The target was a Gnk2-homologous domain of cysteine-rich receptor-like protein kinase 46 from Arabidopsis thaliana: IDVLGYICNNGTVSNEEAYRRSYQINLDAIRGDMRHVKFGTHEHGDPPERMYVLSQCVSDLSSDECSLCWSRATDLLSQCFPATGGWFHLDGCFVRADNYSF

The starting binder was a nanobody of 123 residues: QLQLVESGGGLVQPGGSLRLSCEASGFTFDYSDDGWYRQAPGKQRELVAFILDDGRTAYADSVKGRFTISRDNAKNTVYLQMNSLRPEDTAIYYCAKFVFYYRGGTYDFYYYWGKGTPVTVSS

Folding the sequences together gives this model.
């Protein structure tokens, strides 16, 4: 699955370990949605380490293709740390994360 | 039904400038992100510049400081200003639009590519 482009946010979190826990909890919460409705949002943590995640697949992607694309996009998100998040466009899916509601 | 049309490519000498345009027609959406990509013969397509709906931008390292992406929402047009052009910038340049709609409790997401505009940098 090709990466079409991404931006890591300029802002950073001071407690990277707490933010990585927020990231994992967001992933666990969204995973089922990506297999079924191919769209998921979730938020977790206490400010300033509260992470907000939006994930979406293109409408005609299979559940398996969506899950694979999403997994690769969230791997890119983890590579942005300690950035507050980013925007990740892959061939088939999109992920956005920030430490504020959007 | 939806179209992206690139223009502004051509032949230019090293050190010269070009401005590419990507005009979108037939689109109705809640927001979009846009990008410029390029593909040289025998190479993979690569990201050149990207602009989010909120205006944040990103650039490939090879073009930072020389290229600028911008958008005019009133004209549904995305631009790539290319300065200090080098022979290595020779490629077919494509625009892409990533569009999002809200539809009854869910979001639809699609992306579209233009047909490309060739750019040649040569003396």
């Amino acid at each position: 699955i090709d990466v079409l482009g991404y931006i890591c946010n300029n802002g950073t979190v001071s407690n990277e370990e707490a933010y990585r826990r927020s990231y994992q909890i967001n992933l666990d919460a969204i995973r089922g949605d990506m297999r079924h409705v191919k769209f998921g949002t979730h938020e977790h943590g206490d400010p300033p380490e509260r992470m907000y995640v939006l994930s979406q697949c293109v409408s005609d992607l299979s559940s398996d293709e969506c899950s694979l694309c999403w997994s690769r996009a969230t791997d890119l998100l983890s590579q942005c740390f300690p950035a507050t998040g980013g925007w990740f466009h892959l061939d088939g899916c999109f992920v956005r994360a920030d430490n504020y509601s959007f | 039904q939806l179209q992206l049309v690139e223009s502004g490519g051509g032949l230019v000498q090293p050190g010269g400038s070009l401005r590419l345009s990507c005009e979108a027609s037939g689109f109705t959406f809640d927001y979009s992100d846009d990008g410029w990509y390029r593909q040289a013969p025998g190479k993979q397509r690569e990201l050149v510049a990207f602009i989010l709906d909120d205006g944040r931008t990103a650039y490939a390292d090879s073009v930072k400081g020389r290229f600028t992406i911008s958008r005019d929402n009133a004209k549904n047009t995305v631009y790539l200003q290319m300065n200090s052009l080098r022979p290595e910038d020779t490629a077919i340049y494509y625009c892409a639009k990533f569009v999002f709609y809200y539809r009854g409790g869910t979001y639809d997401f699609y992306y579209y590519w233009g047909k490309g505009t060739p750019v040649t940098v040569s003396s």

The site lay mostly on the target's strands, where L4, I7, W87, H89 and F94 offered aliphatic and aromatic surfaces. The binder's CDR1 met W87 and H89, its CDR2 lay over those and I7, and its framework touched L4. CDR3 reached across target Q56 and C93 to the loop residues V58, S59 and D91.

All structures and outcomes here were computed, not measured. Numbering is sequential along each chain, with no antibody scheme, and every change was made in the binder.

The first variant was F50→R + F98→L. Both phenylalanines, in CDR2 and CDR3 respectively, rested against target H89, and F98 also touched target L4. Predicted binding was far weaker than for the starting design, and no reliable pose emerged. Stripping aromatic rings from around the histidine may have been costly, but the two effects could not be separated.

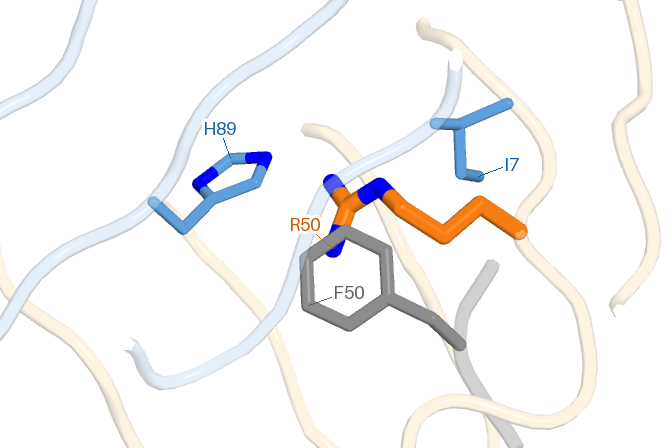
F50→R near target I7 and H89, with the old side chain gray, the new one orange and target residues blue. Only one of the repeated predictions is pictured each time, with dashes for its possible hydrogen bonds; the text follows the consensus of the predictions, so the two can differ.

Next came A58→L + F109→V. A58 in CDR2 touched target I7, while F109 in CDR3 spread over target Q56, V58, H89, C93 and F94. The pair ranked far lower and could not be placed with confidence. Leucine might have crowded I7, valine might have been too short to fill its site, or both.

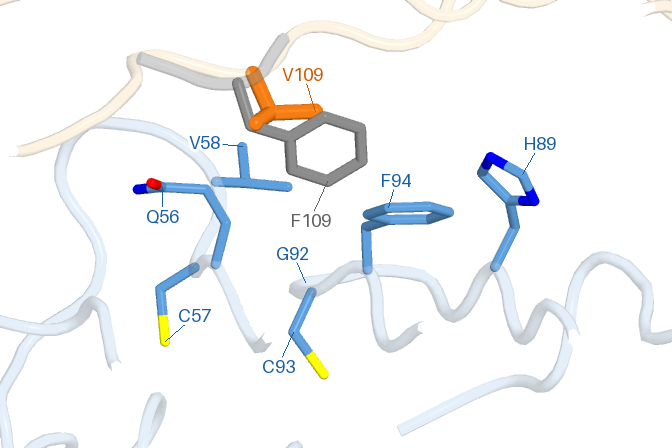
F109→V among target Q56, V58, H89, C93 and F94.

L52→F + R56→W altered CDR2, where L52 lay against target I7 and W87, and R56 hydrogen-bonded to target N9 near the like charge of target R96. The combination was computed to be strongly unfavorable. With no dependable pose to inspect, crowding by the bulky rings was only a possible explanation.

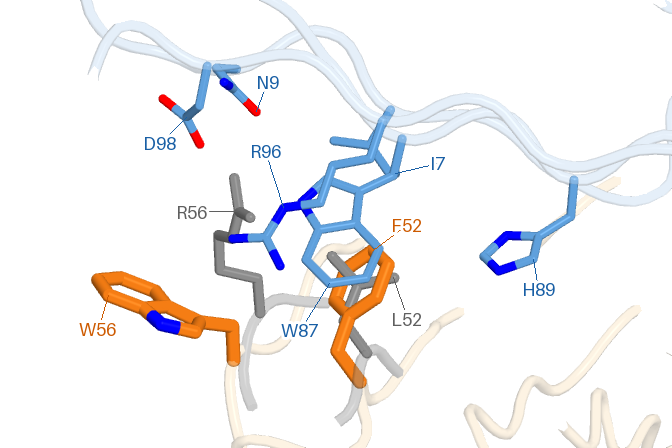
L52→F + R56→W near target I7, N9, W87 and R96.

L52→E, on its own, put an acid in place of the leucine that touched target I7 and W87. It ranked lower, and its placement was uncertain. A carboxylate is costly to pull out of water, and these largely nonpolar neighbors probably offered little in return.

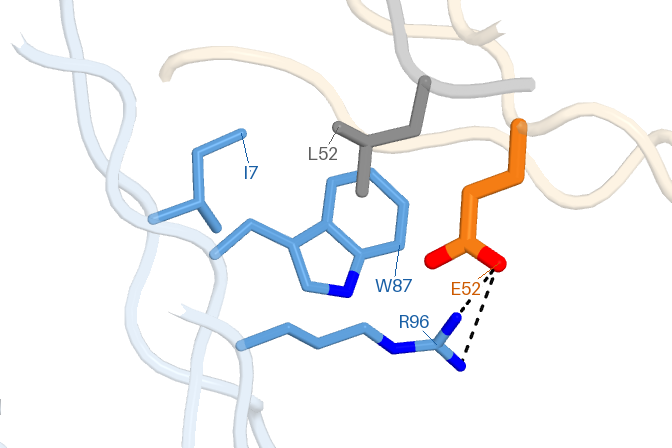
L52→E near target I7, W87 and R96.

In CDR3, F100→L replaced a ring that contacted target H89 and F94. Predicted binding was weaker. The leucine kept F94 but lost H89, while binder T106 and Y107 picked up contacts with target F39 and L54, respectively. Those gains apparently did not make up for a ring that spanned both aromatic partners.

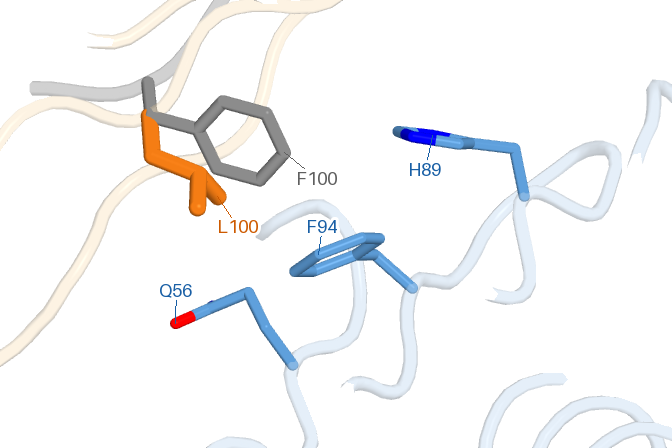
F100→L beside target Q56, H89 and F94.

D108→E lengthened a CDR3 acid that only grazed target Q56 and S59. The ranking was essentially unchanged, and the change was not kept. Glutamate just brushed Q56, and binder Y107 lost its contact with target F39. Keeping the same charge at a loosely engaged position plausibly made little difference.

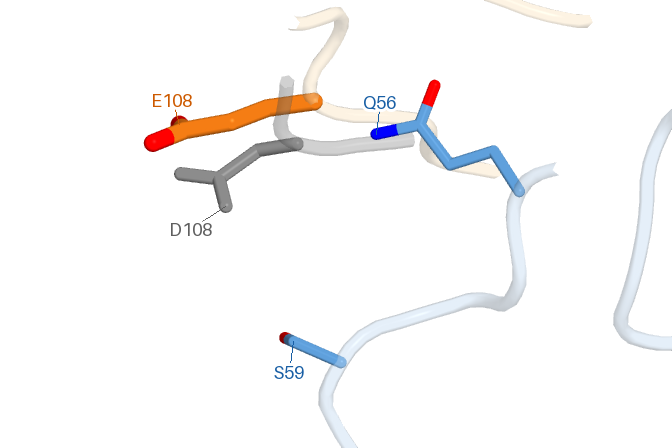
D108→E beside target Q56 and S59.

D54→M exchanged a CDR2 acid at the fringe of target W87 for a nonpolar side chain. The variant ranked about level with the starting design, which remained the best design so far. Methionine found no lasting partner, which may explain the neutral result, although the backbone of binder F109 gained hydrogen bonds to target S59.

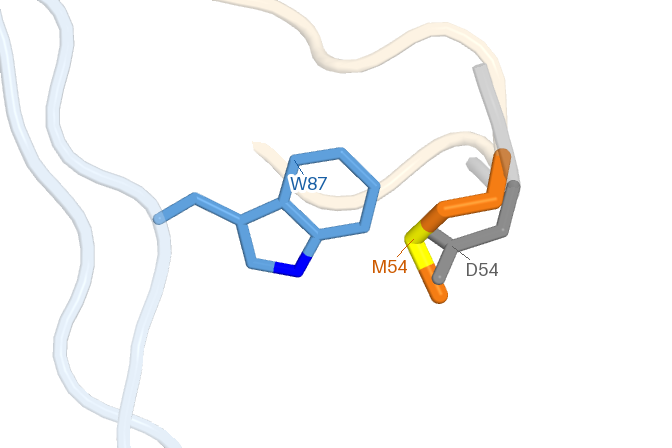
D54→M near target W87.

F109→L replaced the ring lying across target Q56, V58, H89, C93 and F94. Predicted binding was stronger, and this became the best design so far. Leucine settled against V58 and C93, while binder Y107 lost contact with target F39. The reduced contacts did not explain the gain, though a smaller hydrophobic side chain may have fitted with less strain.

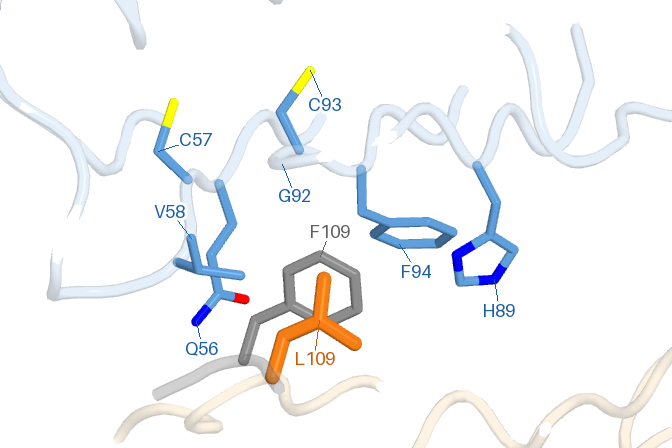
F109→L among target Q56, V58, H89, C93 and F94.

On that background came Y107→H + Y111→I, both in CDR3. The backbone of Y107 hydrogen-bonded to target Q56. Y111 touched target L4, L90 and D91 and bonded to the backbone of L90 and C93. The variant ranked higher, and both changes were carried forward.

H107 kept the backbone bond and met target F39, while I111 lay against target V58 and D91. Binder R45 gained a salt bridge with target D2, and binder D108 gained hydrogen bonds to target Q56 and S59. Smaller side chains may have let the loop seat better, but neither change could be credited alone.

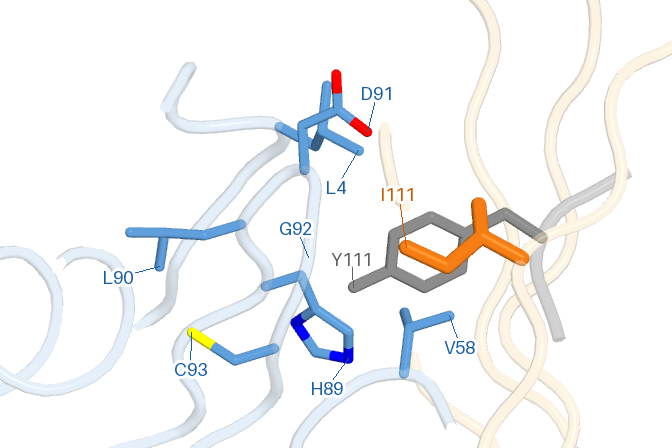
Y111→I near target L4, V58, L90 and D91.

D34→E lengthened a CDR1 acid that had no persistent contact with the target. The change was computed to be favorable and joined the best design so far. Glutamate made no steady contact either, so the interface offered no explanation. An indirect effect on the binder's own shape was possible.

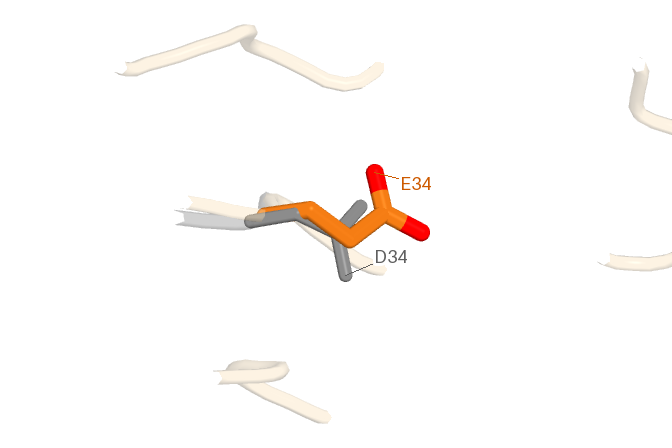
D34→E, with no target residue close enough to be drawn.

F98→S + D108→Y followed. F98 rested on target L4 and H89, while D108 now bonded to target Q56 through its backbone and to target S59 through its side chain. Predicted binding was much weaker. Serine scarcely reached H89, and tyrosine retained only the backbone bond. Lost nonpolar packing and the lost S59 interaction could each have contributed.

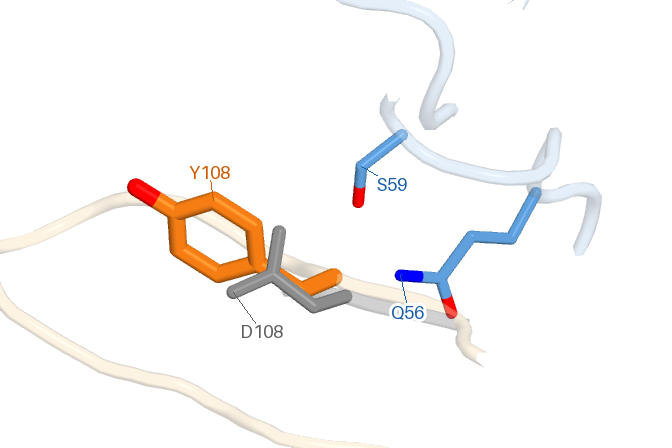
D108→Y beside target Q56 and S59.

L109→E introduced a charge where, in the best design so far, leucine nestled among target Q56, C57, V58 and C93, with its backbone bonded to target S59. This variant ranked far lower. Glutamate held no stable contact and the pose shifted: binder H107 left target F39 and Q56, binder R56 left target W87, and binder Y102 met target L54 and F102. The patch probably could not accommodate a buried charge.

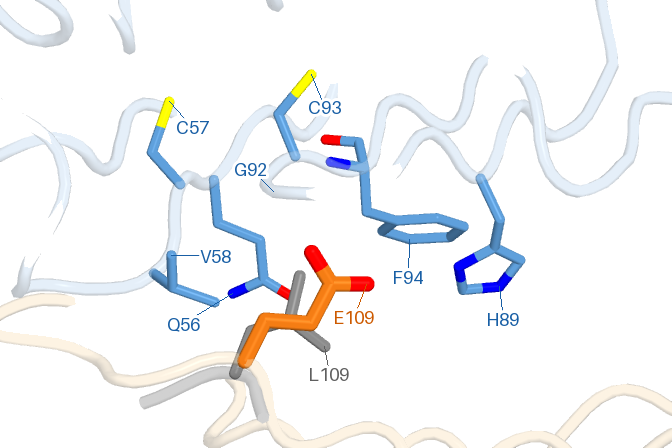
L109→E among target Q56, C57, V58 and C93.

L52→E was then tried on the best design so far, whose leucine still touched target I7 and W87. It was computed to be strongly unfavorable. Glutamate touched and hydrogen-bonded to W87 but lost I7. Although binder L47 reached target G5, binder D33 let go of target H89 and binder Y37 lost its bond to the backbone of target L4. A new hydrogen bond apparently could not repay the lost packing and wider disturbance.

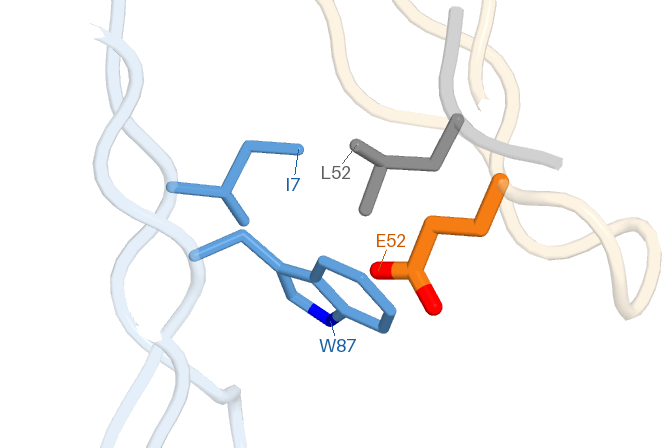
L52→E beside target I7 and W87.

L52→R placed the opposite charge at the same contact with target I7 and W87. Predicted binding was far weaker. Arginine kept W87, lost I7 and came close to the positive target R96. Binder L47 again met target G5, but binder D33, Y37 and R56 lost interactions with target H89, L4 and N9, respectively. That both charges fared poorly suggested a need for nonpolar packing here.

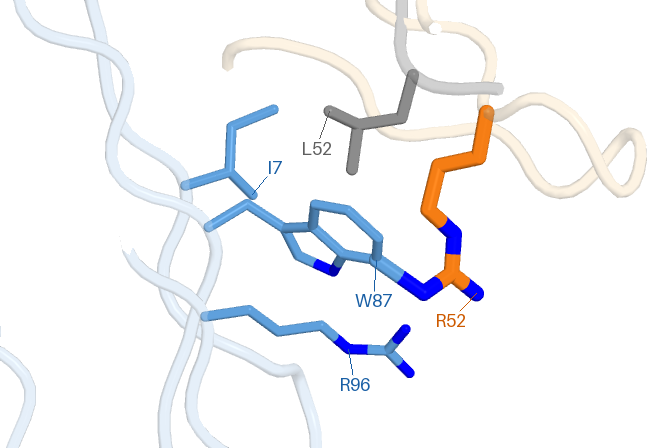
L52→R near target I7, W87 and R96.

L109→N substituted a neutral amide of similar size for the leucine among target Q56, C57, V58 and C93. The variant ranked much lower. Asparagine touched only Q56, and binder D108, Y110 and I111 lost interactions with target Q56, S59 and D91, respectively. Polarity, even without charge, seemed enough to loosen this stretch of CDR3.

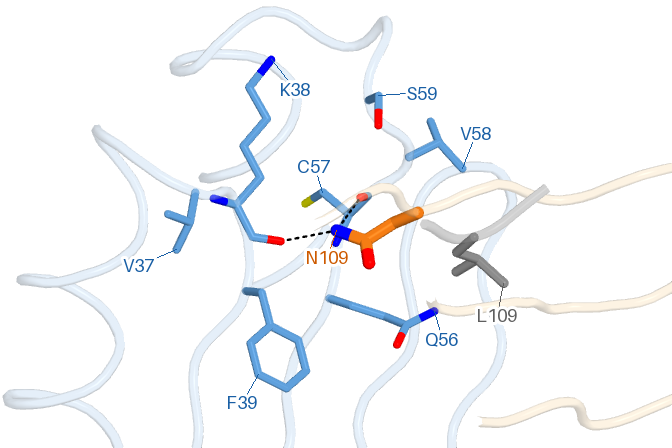
L109→N near target F39, Q56, C57, V58 and S59.

Y110→H altered the adjacent CDR3 residue, whose ring leaned on target S59. The change was computed to be unfavorable. Histidine only skimmed S59, probably because its smaller ring covered less of the target loop.

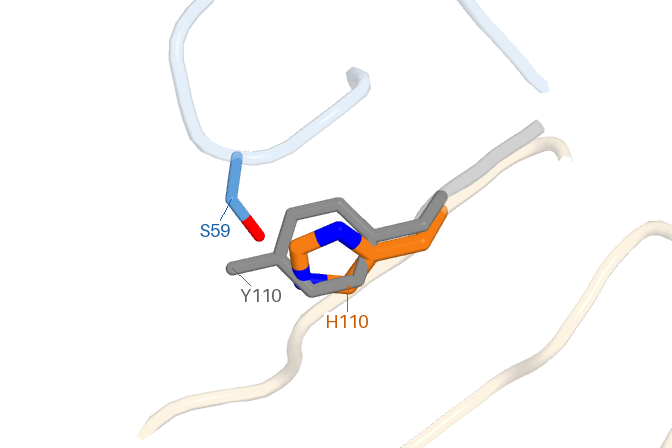
Y110→H beside target S59.

D108→T replaced the aspartate that touched and hydrogen-bonded to target S59 and whose backbone bonded to target Q56. Predicted binding was weaker. Threonine kept only the Q56 bond. Binder L109 lost a backbone bond to S59 and binder F100 lost target H89, although binder D33 gained contact with target W87. Aspartate's hold on S59 likely helped to position the loop in this background.

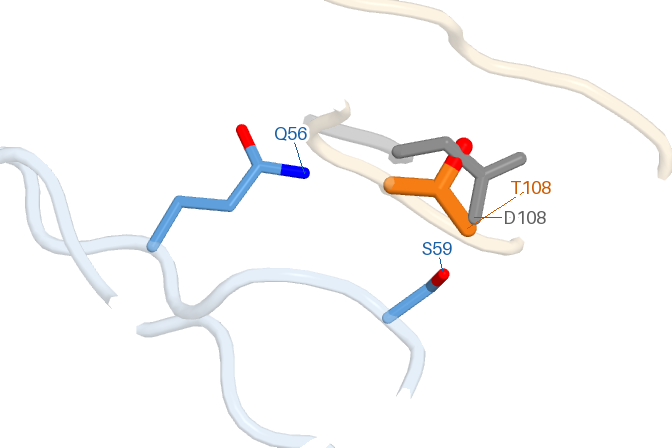
D108→T beside target Q56 and S59.

The best design overall carried D34→E + Y107→H + F109→L + Y111→I. It ranked far higher than the start, and its interface was predicted with moderate confidence.

Its sequence was: QLQLVESGGGLVQPGGSLRLSCEASGFTFDYSDEGWYRQAPGKQRELVAFILDDGRTAYADSVKGRFTISRDNAKNTVYLQMNSLRPEDTAIYYCAKFVFYYRGGTHDLYIYWGKGTPVTVSS

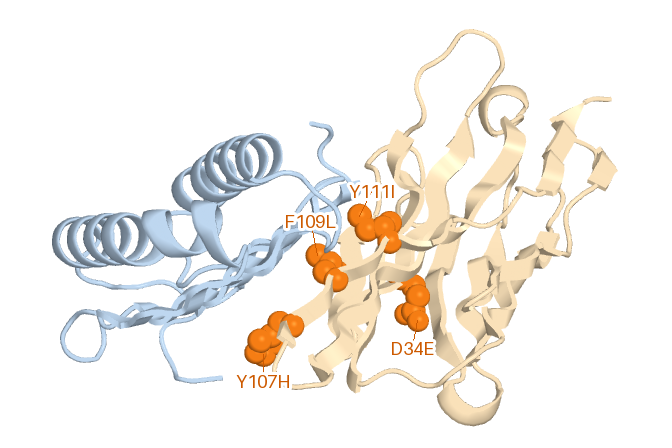
The whole final complex, with the target pale blue, the binder pale orange and the side chains that differ from the start as orange spheres.

The predictions favored a binder with well-fitted nonpolar side chains at two positions in particular. Leucine at binder 109 suited the patch around target V58 and C93 better than phenylalanine, and far better than glutamate or asparagine. Leucine at binder 52 bridged target I7 and W87, where either charge was unfavorable. Around target H89, the preferred design kept phenylalanines at binder 50, 98 and 100, though only F100 was tested alone.

Along CDR3, the predictions favored aspartate at 108 and tyrosine at 110 against target S59, together with the pair H107 and I111, which met target F39 and target V58 and D91, respectively. Binder E34 was also preferred, for no visible reason. Hydrogen bonds from binder D33 to target H89, from binder Y37 to the backbone of target L4, and from the CDR3 backbone to target Q56 and S59 completed the modeled interface. The changes to avoid were charge at binder 52, charge or polarity at 109, smaller side chains at 100 and 110, and replacements at 108 that gave up an established bond to target S59.